Client: A phenylalanine on one of the target's helices stands out, with leucines and acidic residues nearby. The target is a bacterial RelE/ParE family toxin from a type II toxin-antitoxin system, and the binder is a nanobody.

The target sequence is: MRTFVVINENIQTQLDKDIKSALFDEEVRLLIAFWKTEIEEIGFDDYLISDLAQSLDDHRLSKDRQGERSITLNPKGGRLIYKYFKGKVTVKVIKISPDHNYS

The starting nanobody is: EVQLVESGGGLVQAGGSLGLSCSASGLPVRLVANGWYRQAPGKQREFVARIRSNGKTDYADTVKGRFTISRDNAKNTVYLQMNSLKPEDTAVYYCSSLRTSGREYWGQGTLVTVSS

Predicted structure:
Amino acid sequence: MRTFVVINENIQTQLDKDIKSALFDEEVRLLIAFWKTEIEEIGFDDYLISDLAQSLDDHRLSKDRQGERSITLNPKGGRLIYKYFKGKVTVKVIKISPDHNYS
Amino acid sequence: EVQLVESGGGLVQAGGSLGLSCSASGLPVRLVANGWYRQAPGKQREFVARIRSNGKTDYADTVKGRFTISRDNAKNTVYLQMNSLKPEDTAVYYCSSLRTSGREYWGQGTLVTVSS
Repeated sequence: MRTFVVINENIQTQLDKDIKSALFDEEVRLLIAFWKTEIEEIGFDDYLISDLAQSLDDHRLSKDRQGERSITLNPKGGRLIYKYFKGKVTVKVIKISPDHNYS
Repeated sequence: EVQLVESGGGLVQAGGSLGLSCSASGLPVRLVANGWYRQAPGKQREFVARIRSNGKTDYADTVKGRFTISRDNAKNTVYLQMNSLKPEDTAVYYCSSLRTSGREYWGQGTLVTVSS
């Protein structure tokens, strides 16, 4: 099933700033682009059960972020938080956070 | 553009060891399945070892216990450590990457020659 992955401009701009500030390594850009492409090619349901999702520690969030999911971007604990809208067959990226700002 | 570049091949005595490297660009090795294959002159290419994105490894029976596949995600590089080498291990060794979508990429190969 075809899935769309949306990363709005404001989120992309913040990621660019965090990379320039060395809160992320440049390689995180490749990782996010690859993650988006794989989901769009195989669909969200197949992605969720894939080795890719497992390798990224993809899991549901709870409490204030109920209904959202997280993947781990690097050993420092950088995260991408997203939500899947089944009716629109769309993954929307909510936040890309370097863990430095929360530790 | 995806590129895989093997290195580390050469001439080694039987019983010796050799480490191969596969440097990847254009895809993150930690998110794909990566493998090593080999082809001896006049023979079909055969599977040697694979490391999946979740870290699980598989080996051909002919190399189990002697070869170890690993990766360094920070260097975006895949390795094949070959120990207790035999003349029948002589081949061109190719690294490959397989995306979940099924698209596959190959390096140019590196020659390993094991002399008796």

Consultant: That residue is Phe34, numbering each chain sequentially rather than by an antibody scheme. The structures and outcomes here all come from computation, with nothing measured. The binder's CDR1 loop lays Pro28, Leu31 and Val32 against Phe34, and the first two also reach neighbouring leucines. In CDR3, Arg99 and Ser101 engage the target's Glu38 and Glu41, while Thr100 rests on its Ile42.

Client: Each candidate is built on the incumbent, the best design so far, and compared with it. What does Gly26→His in CDR1 do?

Consultant: It is predicted to be tolerated, scoring about level, so the incumbent stays. Glycine and histidine both just graze the target's Leu30, suggesting that this edge position offers a larger side chain little to grip. The binder's Thr100 gains a backbone hydrogen bond to Glu38, without evident benefit.

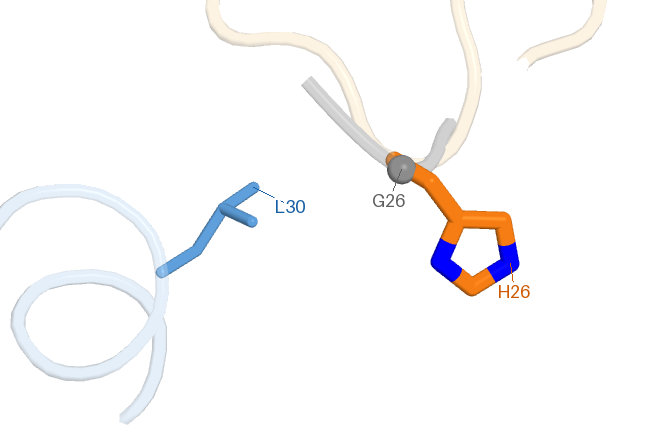
Gly26→His beside the target's Leu30, with the old side chain gray, the new one orange and target residues blue. Here and below, any dashes link polar atoms that lie close in one sampled model; the text goes by what most predictions agree on, which may be fewer bonds.

Client: What about Leu31→Tyr, also in CDR1?

Consultant: That scores below the incumbent and is dropped. The binder's leucine nestles among the target's Leu31, Phe34, Leu52 and Leu56, whereas the tyrosine candidate cannot be placed reliably. A rigid ring with a polar hydroxyl probably fits this greasy hollow poorly.

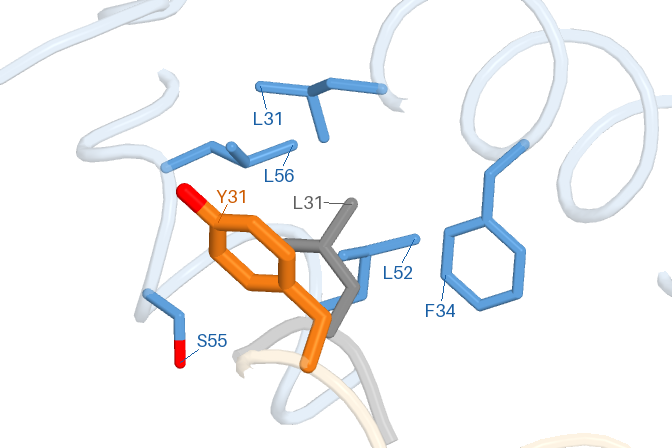
Leu31→Tyr with the target's Leu31, Phe34, Leu52 and Leu56.

Client: And Arg52→Pro in CDR2 with Arg99→His in CDR3?

Consultant: The pair is expected to hurt badly and is set aside. Arg52 only brushes the target's Asp51, but Arg99 leans on Phe34 and forms salt bridges with Glu38 and Glu41. No dependable arrangement emerges afterwards. Proline could distort its loop, or histidine's ring could sit awkwardly by the helix; the effects can't be separated.

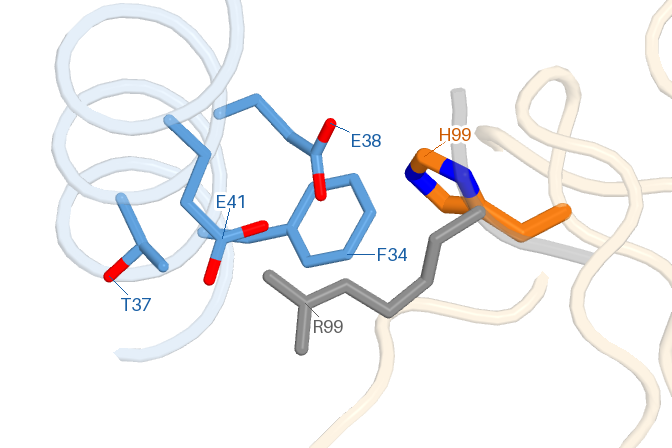
Arg99→His near the target's Phe34, Glu38 and Glu41.

Client: How does Gly26→Asp fare with Thr100→Phe?

Consultant: It scores below the incumbent, which stands. Gly26 hardly meets the target, Thr100 lies against its Ile42, and the new contacts are uncertain. Phenylalanine may be too bulky there, or aspartate unwelcome near an acidic surface.

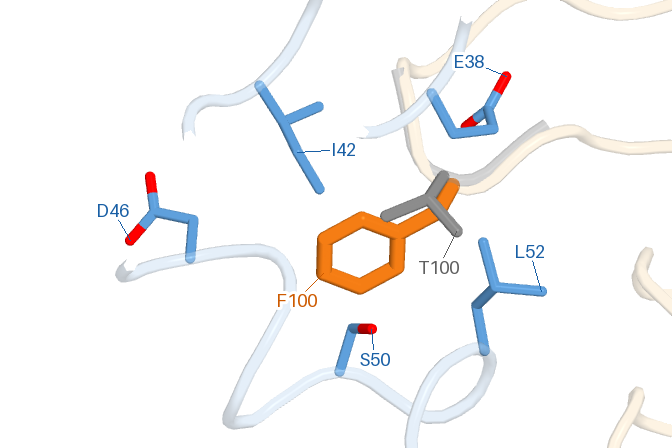
Thr100→Phe with the target's Glu38, Ile42 and Leu52.

Client: Suppose Arg30→Val in CDR1 accompanies Arg99→His.

Consultant: That is predicted to be severely damaging and isn't kept. Arg30 skims the target's surface around Leu56 and Leu73, Arg99 holds its two glutamates, and the candidate has no trustworthy placement. Histidine at 99 appears in both this setback and an earlier one, which makes it suspect, though it is never tested alone.

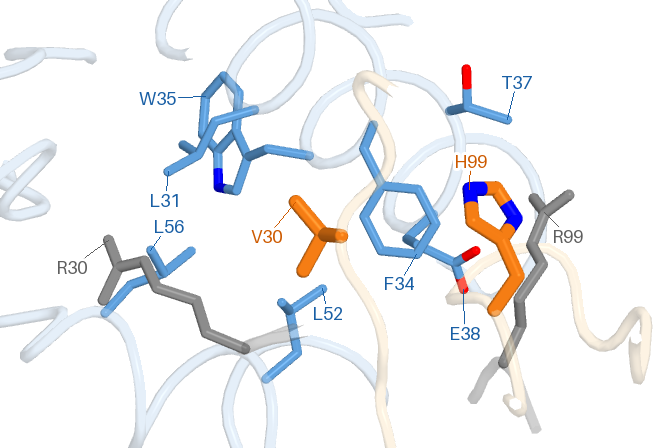
Arg99→His and Arg30→Val laid onto the earlier pose, near the target's Leu31, Phe34 and Glu38.

Client: What happens with Pro28→Ile in CDR1 and Thr100→Val in CDR3?

Consultant: This candidate scores above the incumbent and takes its place. Proline lies against the target's Leu30 and Phe34; isoleucine covers its Glu27, Leu30 and Leu31. Position 100 trades Ile42 for Glu38 and Leu52, with a backbone hydrogen bond to Glu38, and the binder's Ser101 adds another bond to that glutamate. Valine is threonine's shape with a methyl replacing the hydroxyl, so both replacements plausibly improve nonpolar packing. Neither can take sole credit.

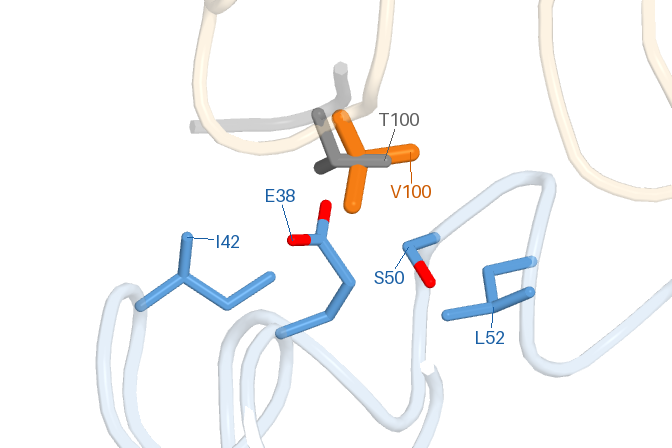
Thr100→Val among the target's Glu38, Ile42, Ser50 and Leu52.

Client: From there, what about Arg30→Gly with Arg52→Leu?

Consultant: Together they score far below the incumbent and are discarded. Arg30 now hydrogen-bonds to the backbone of the target's Leu73, and Arg52 lightly meets Asp51. Without them, the binder's position is unresolved. Losing that bond may matter, as may losing two positive charges against an acidic site.

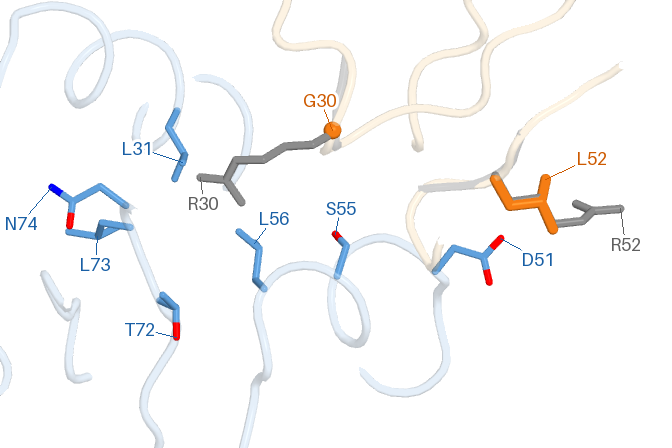
Arg30→Gly and Arg52→Leu laid onto the earlier pose, near the target's Asp51 and Leu73.

Client: And Gly102→Arg in CDR3?

Consultant: It is expected to help, and it joins the incumbent. Neither residue makes a lasting contact with the target, so contacts don't explain the gain. Longer-range attraction to the acidic surface or a less floppy loop are possibilities.

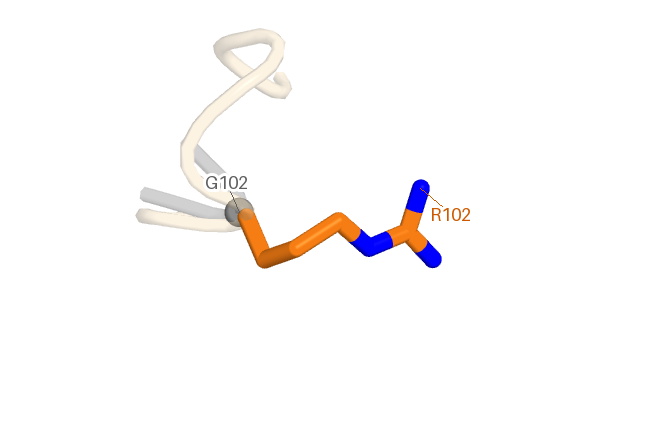
Gly102→Arg, with no target residue close enough to be drawn.

Client: How about Gly26→Asp paired with Arg99→Lys?

Consultant: The prediction is that they are highly damaging, so neither is adopted. In the incumbent, Gly26 is marginal, while Arg99 rests on the target's Phe34 and pairs with Glu38. The candidate's binding geometry is unclear. Lysine retains the charge, so a positive residue at 99 is apparently not enough, but the aspartate could be responsible.

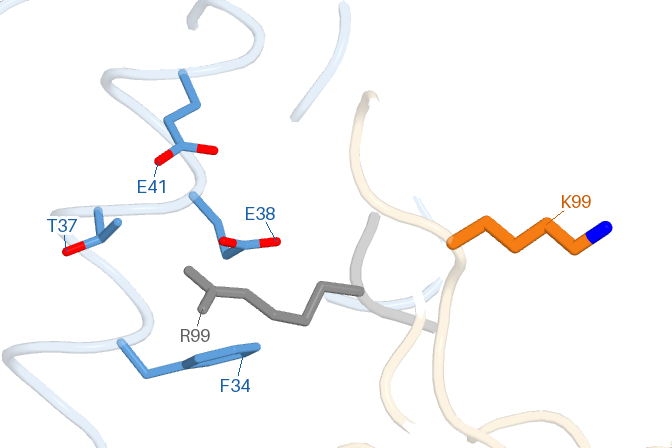
Arg99→Lys laid onto the earlier pose, beside the target's Phe34, Glu38 and Glu41.

Client: What do Leu31→Arg and Arg52→Asn do?

Consultant: They are expected to hurt greatly, and the incumbent remains. The binder's Leu31 fills the hydrophobic hollow, and its Arg52 now makes a salt bridge with the target's Asp51. No reliable complex is predicted after the change. Putting a charge among leucines and removing an ion pair could each be costly.

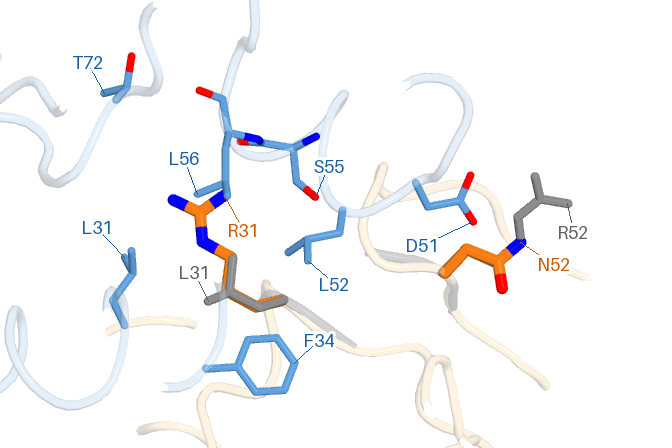
Leu31→Arg and Arg52→Asn laid onto the earlier pose, near the target's Phe34, Asp51 and Leu56.

Client: What about Arg103→Gly in CDR3?

Consultant: On its own it scores far below the incumbent, so arginine stays. Arg103 forms a salt bridge with the target's Glu41; with glycine, the binder finds no well-defined position. That ion pair probably anchors CDR3, although glycine may also loosen the loop.

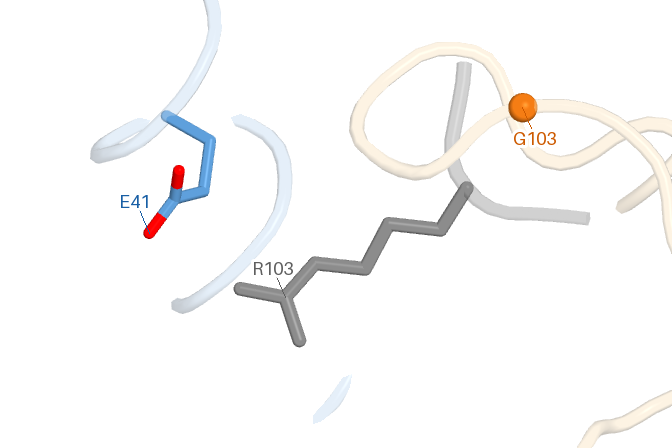
Arg103→Gly beside the target's Glu41.

Client: And the neighbouring replacements Arg30→Tyr and Leu31→Lys?

Consultant: Those are predicted to be very damaging and go no further. Here Arg30 only skirts the target, while the binder's Leu31 sits snugly by Phe34. The new contacts can't be assigned. Lysine would bring a charge into nonpolar surroundings, a likely penalty, though tyrosine's share is unknown.

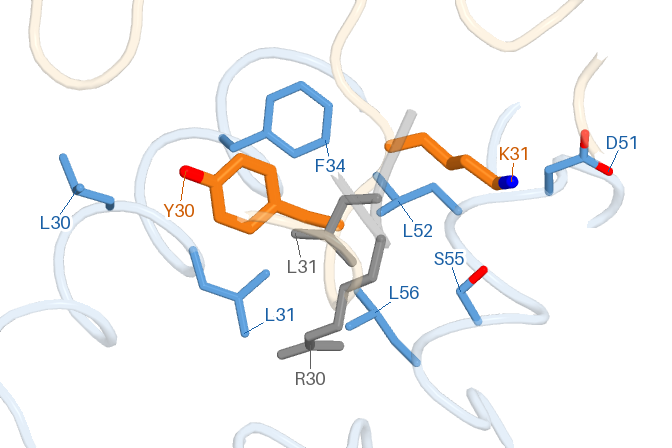
Leu31→Lys and Arg30→Tyr near the target's Leu31, Phe34, Leu52 and Leu56.

Client: How does Asn54→Gln in CDR2 do with Arg99→Thr?

Consultant: It scores far above the incumbent and succeeds it. Asparagine hydrogen-bonds to the target's Gln54; glutamine, one carbon longer, lies along that residue and Ser55 and bonds to the serine. Thr99 keeps the Phe34 contact and exchanges the Glu38 salt bridge for a hydrogen bond. The binder's Ser53 loses its bond to the Asp51 backbone. Position 99 therefore needs no charge, and a compact hydroxyl-bearing residue may suit it, but either replacement could drive the gain.

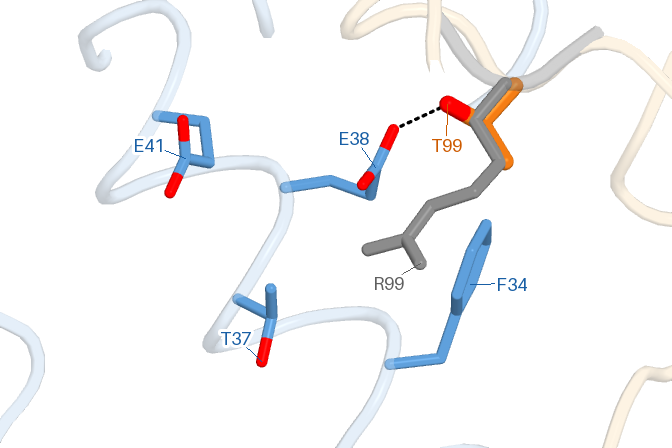
Arg99→Thr with the target's Phe34, Thr37, Glu38 and Glu41.

Client: What follows from Leu31→Phe with Ser101→Thr?

Consultant: Expect them to hurt considerably; both are left out. The binder's Leu31 occupies the hollow, and its Ser101 bonds to the target's Glu38 through backbone and side chain while touching Glu41. The candidate's placement is too doubtful to read. Both replacements preserve the general chemistry but add bulk, so crowding at either position is plausible.

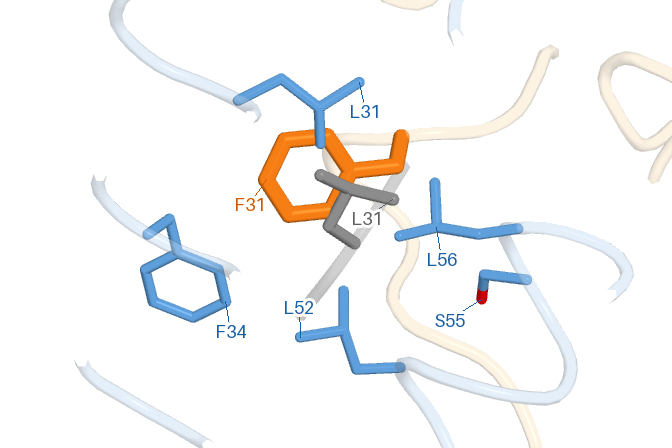
Leu31→Phe with the target's Leu31, Phe34, Leu52 and Leu56.

Client: And Ser101→Arg alone?

Consultant: It is predicted to be strongly damaging, so serine is retained. Arginine might seem a natural partner for the target's Glu38 and Glu41, yet serine's close hydrogen bonding gives way to an unsettled complex. Small size and hydroxyl placement seem to matter more here than charge.

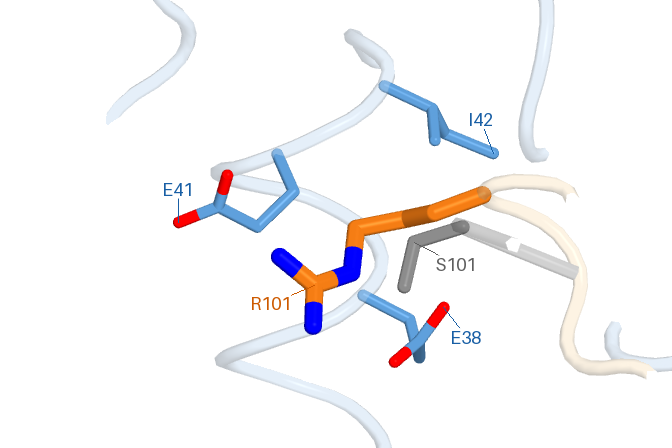
Ser101→Arg near the target's Glu38, Glu41 and Ile42.

Client: What about Gly26→Asn and Leu27→Gly in CDR1?

Consultant: That candidate scores far below the incumbent and is rejected. Position 26 still grazes the target's Leu30, while position 27 shifts its faint contact from Leu30 and Phe34 to Glu27. More tellingly, the binder's Ile28 leaves the target's Glu27, Leu30 and Leu31 for Phe34. Leu27 may brace the loop, though the asparagine could contribute to the shift.

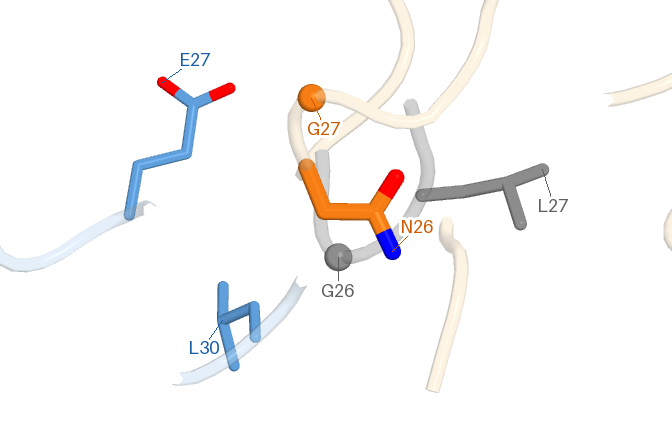
Leu27→Gly and Gly26→Asn by the target's Glu27 and Leu30, with the old binder laid onto the new pose.

Client: Which design comes out best overall?

Consultant: The one carrying Pro28→Ile, Asn54→Gln, Arg99→Thr, Thr100→Val and Gly102→Arg. It scores far above the start and its interface is modelled with confidence, though real binding is unknown.

Its sequence is: EVQLVESGGGLVQAGGSLGLSCSASGLIVRLVANGWYRQAPGKQREFVARIRSQGKTDYADTVKGRFTISRDNAKNTVYLQMNSLKPEDTAVYYCSSLTVSRREYWGQGTLVTVSS

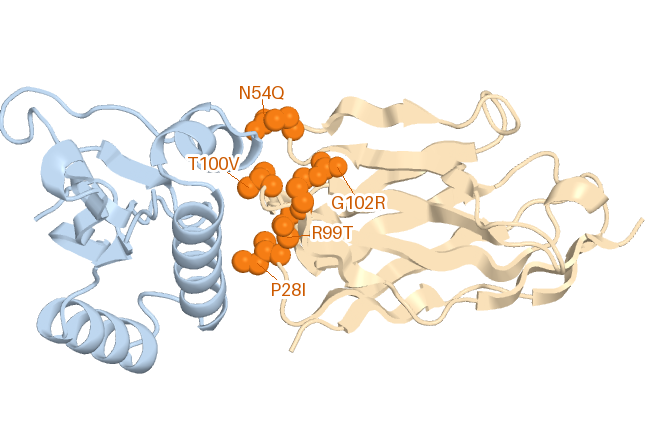
The final complex, with the target pale blue, the binder pale orange and side chains differing from the start as orange spheres.

Client: So what does this target want from a binder?

Consultant: The predictions favor aliphatic side chains over its hydrophobic patch: the binder's Ile28, Leu31 and Val32 cover the area around Phe34, and Val100 reaches the target's Leu52. Along the acidic stretch, they favor compact hydrogen-bonding residues, Thr99 and Ser101, facing Glu38.

Arginines belong around the rim, with the binder's Arg103 at Glu41, Arg52 at Asp51 and Arg30 at the Leu73 backbone. Arg102 is also favored, without a steady contact. In CDR2, Ser53 and Gln54 supply hydrogen bonds to the target's Ser55.

The predictions argue against rings or charges at binder position 31, larger residues at 101, and glycine at 103 or 27. The evidence is most direct for Leu31→Tyr, Ser101→Arg and Arg103→Gly, each made alone; the other warnings rest on paired replacements.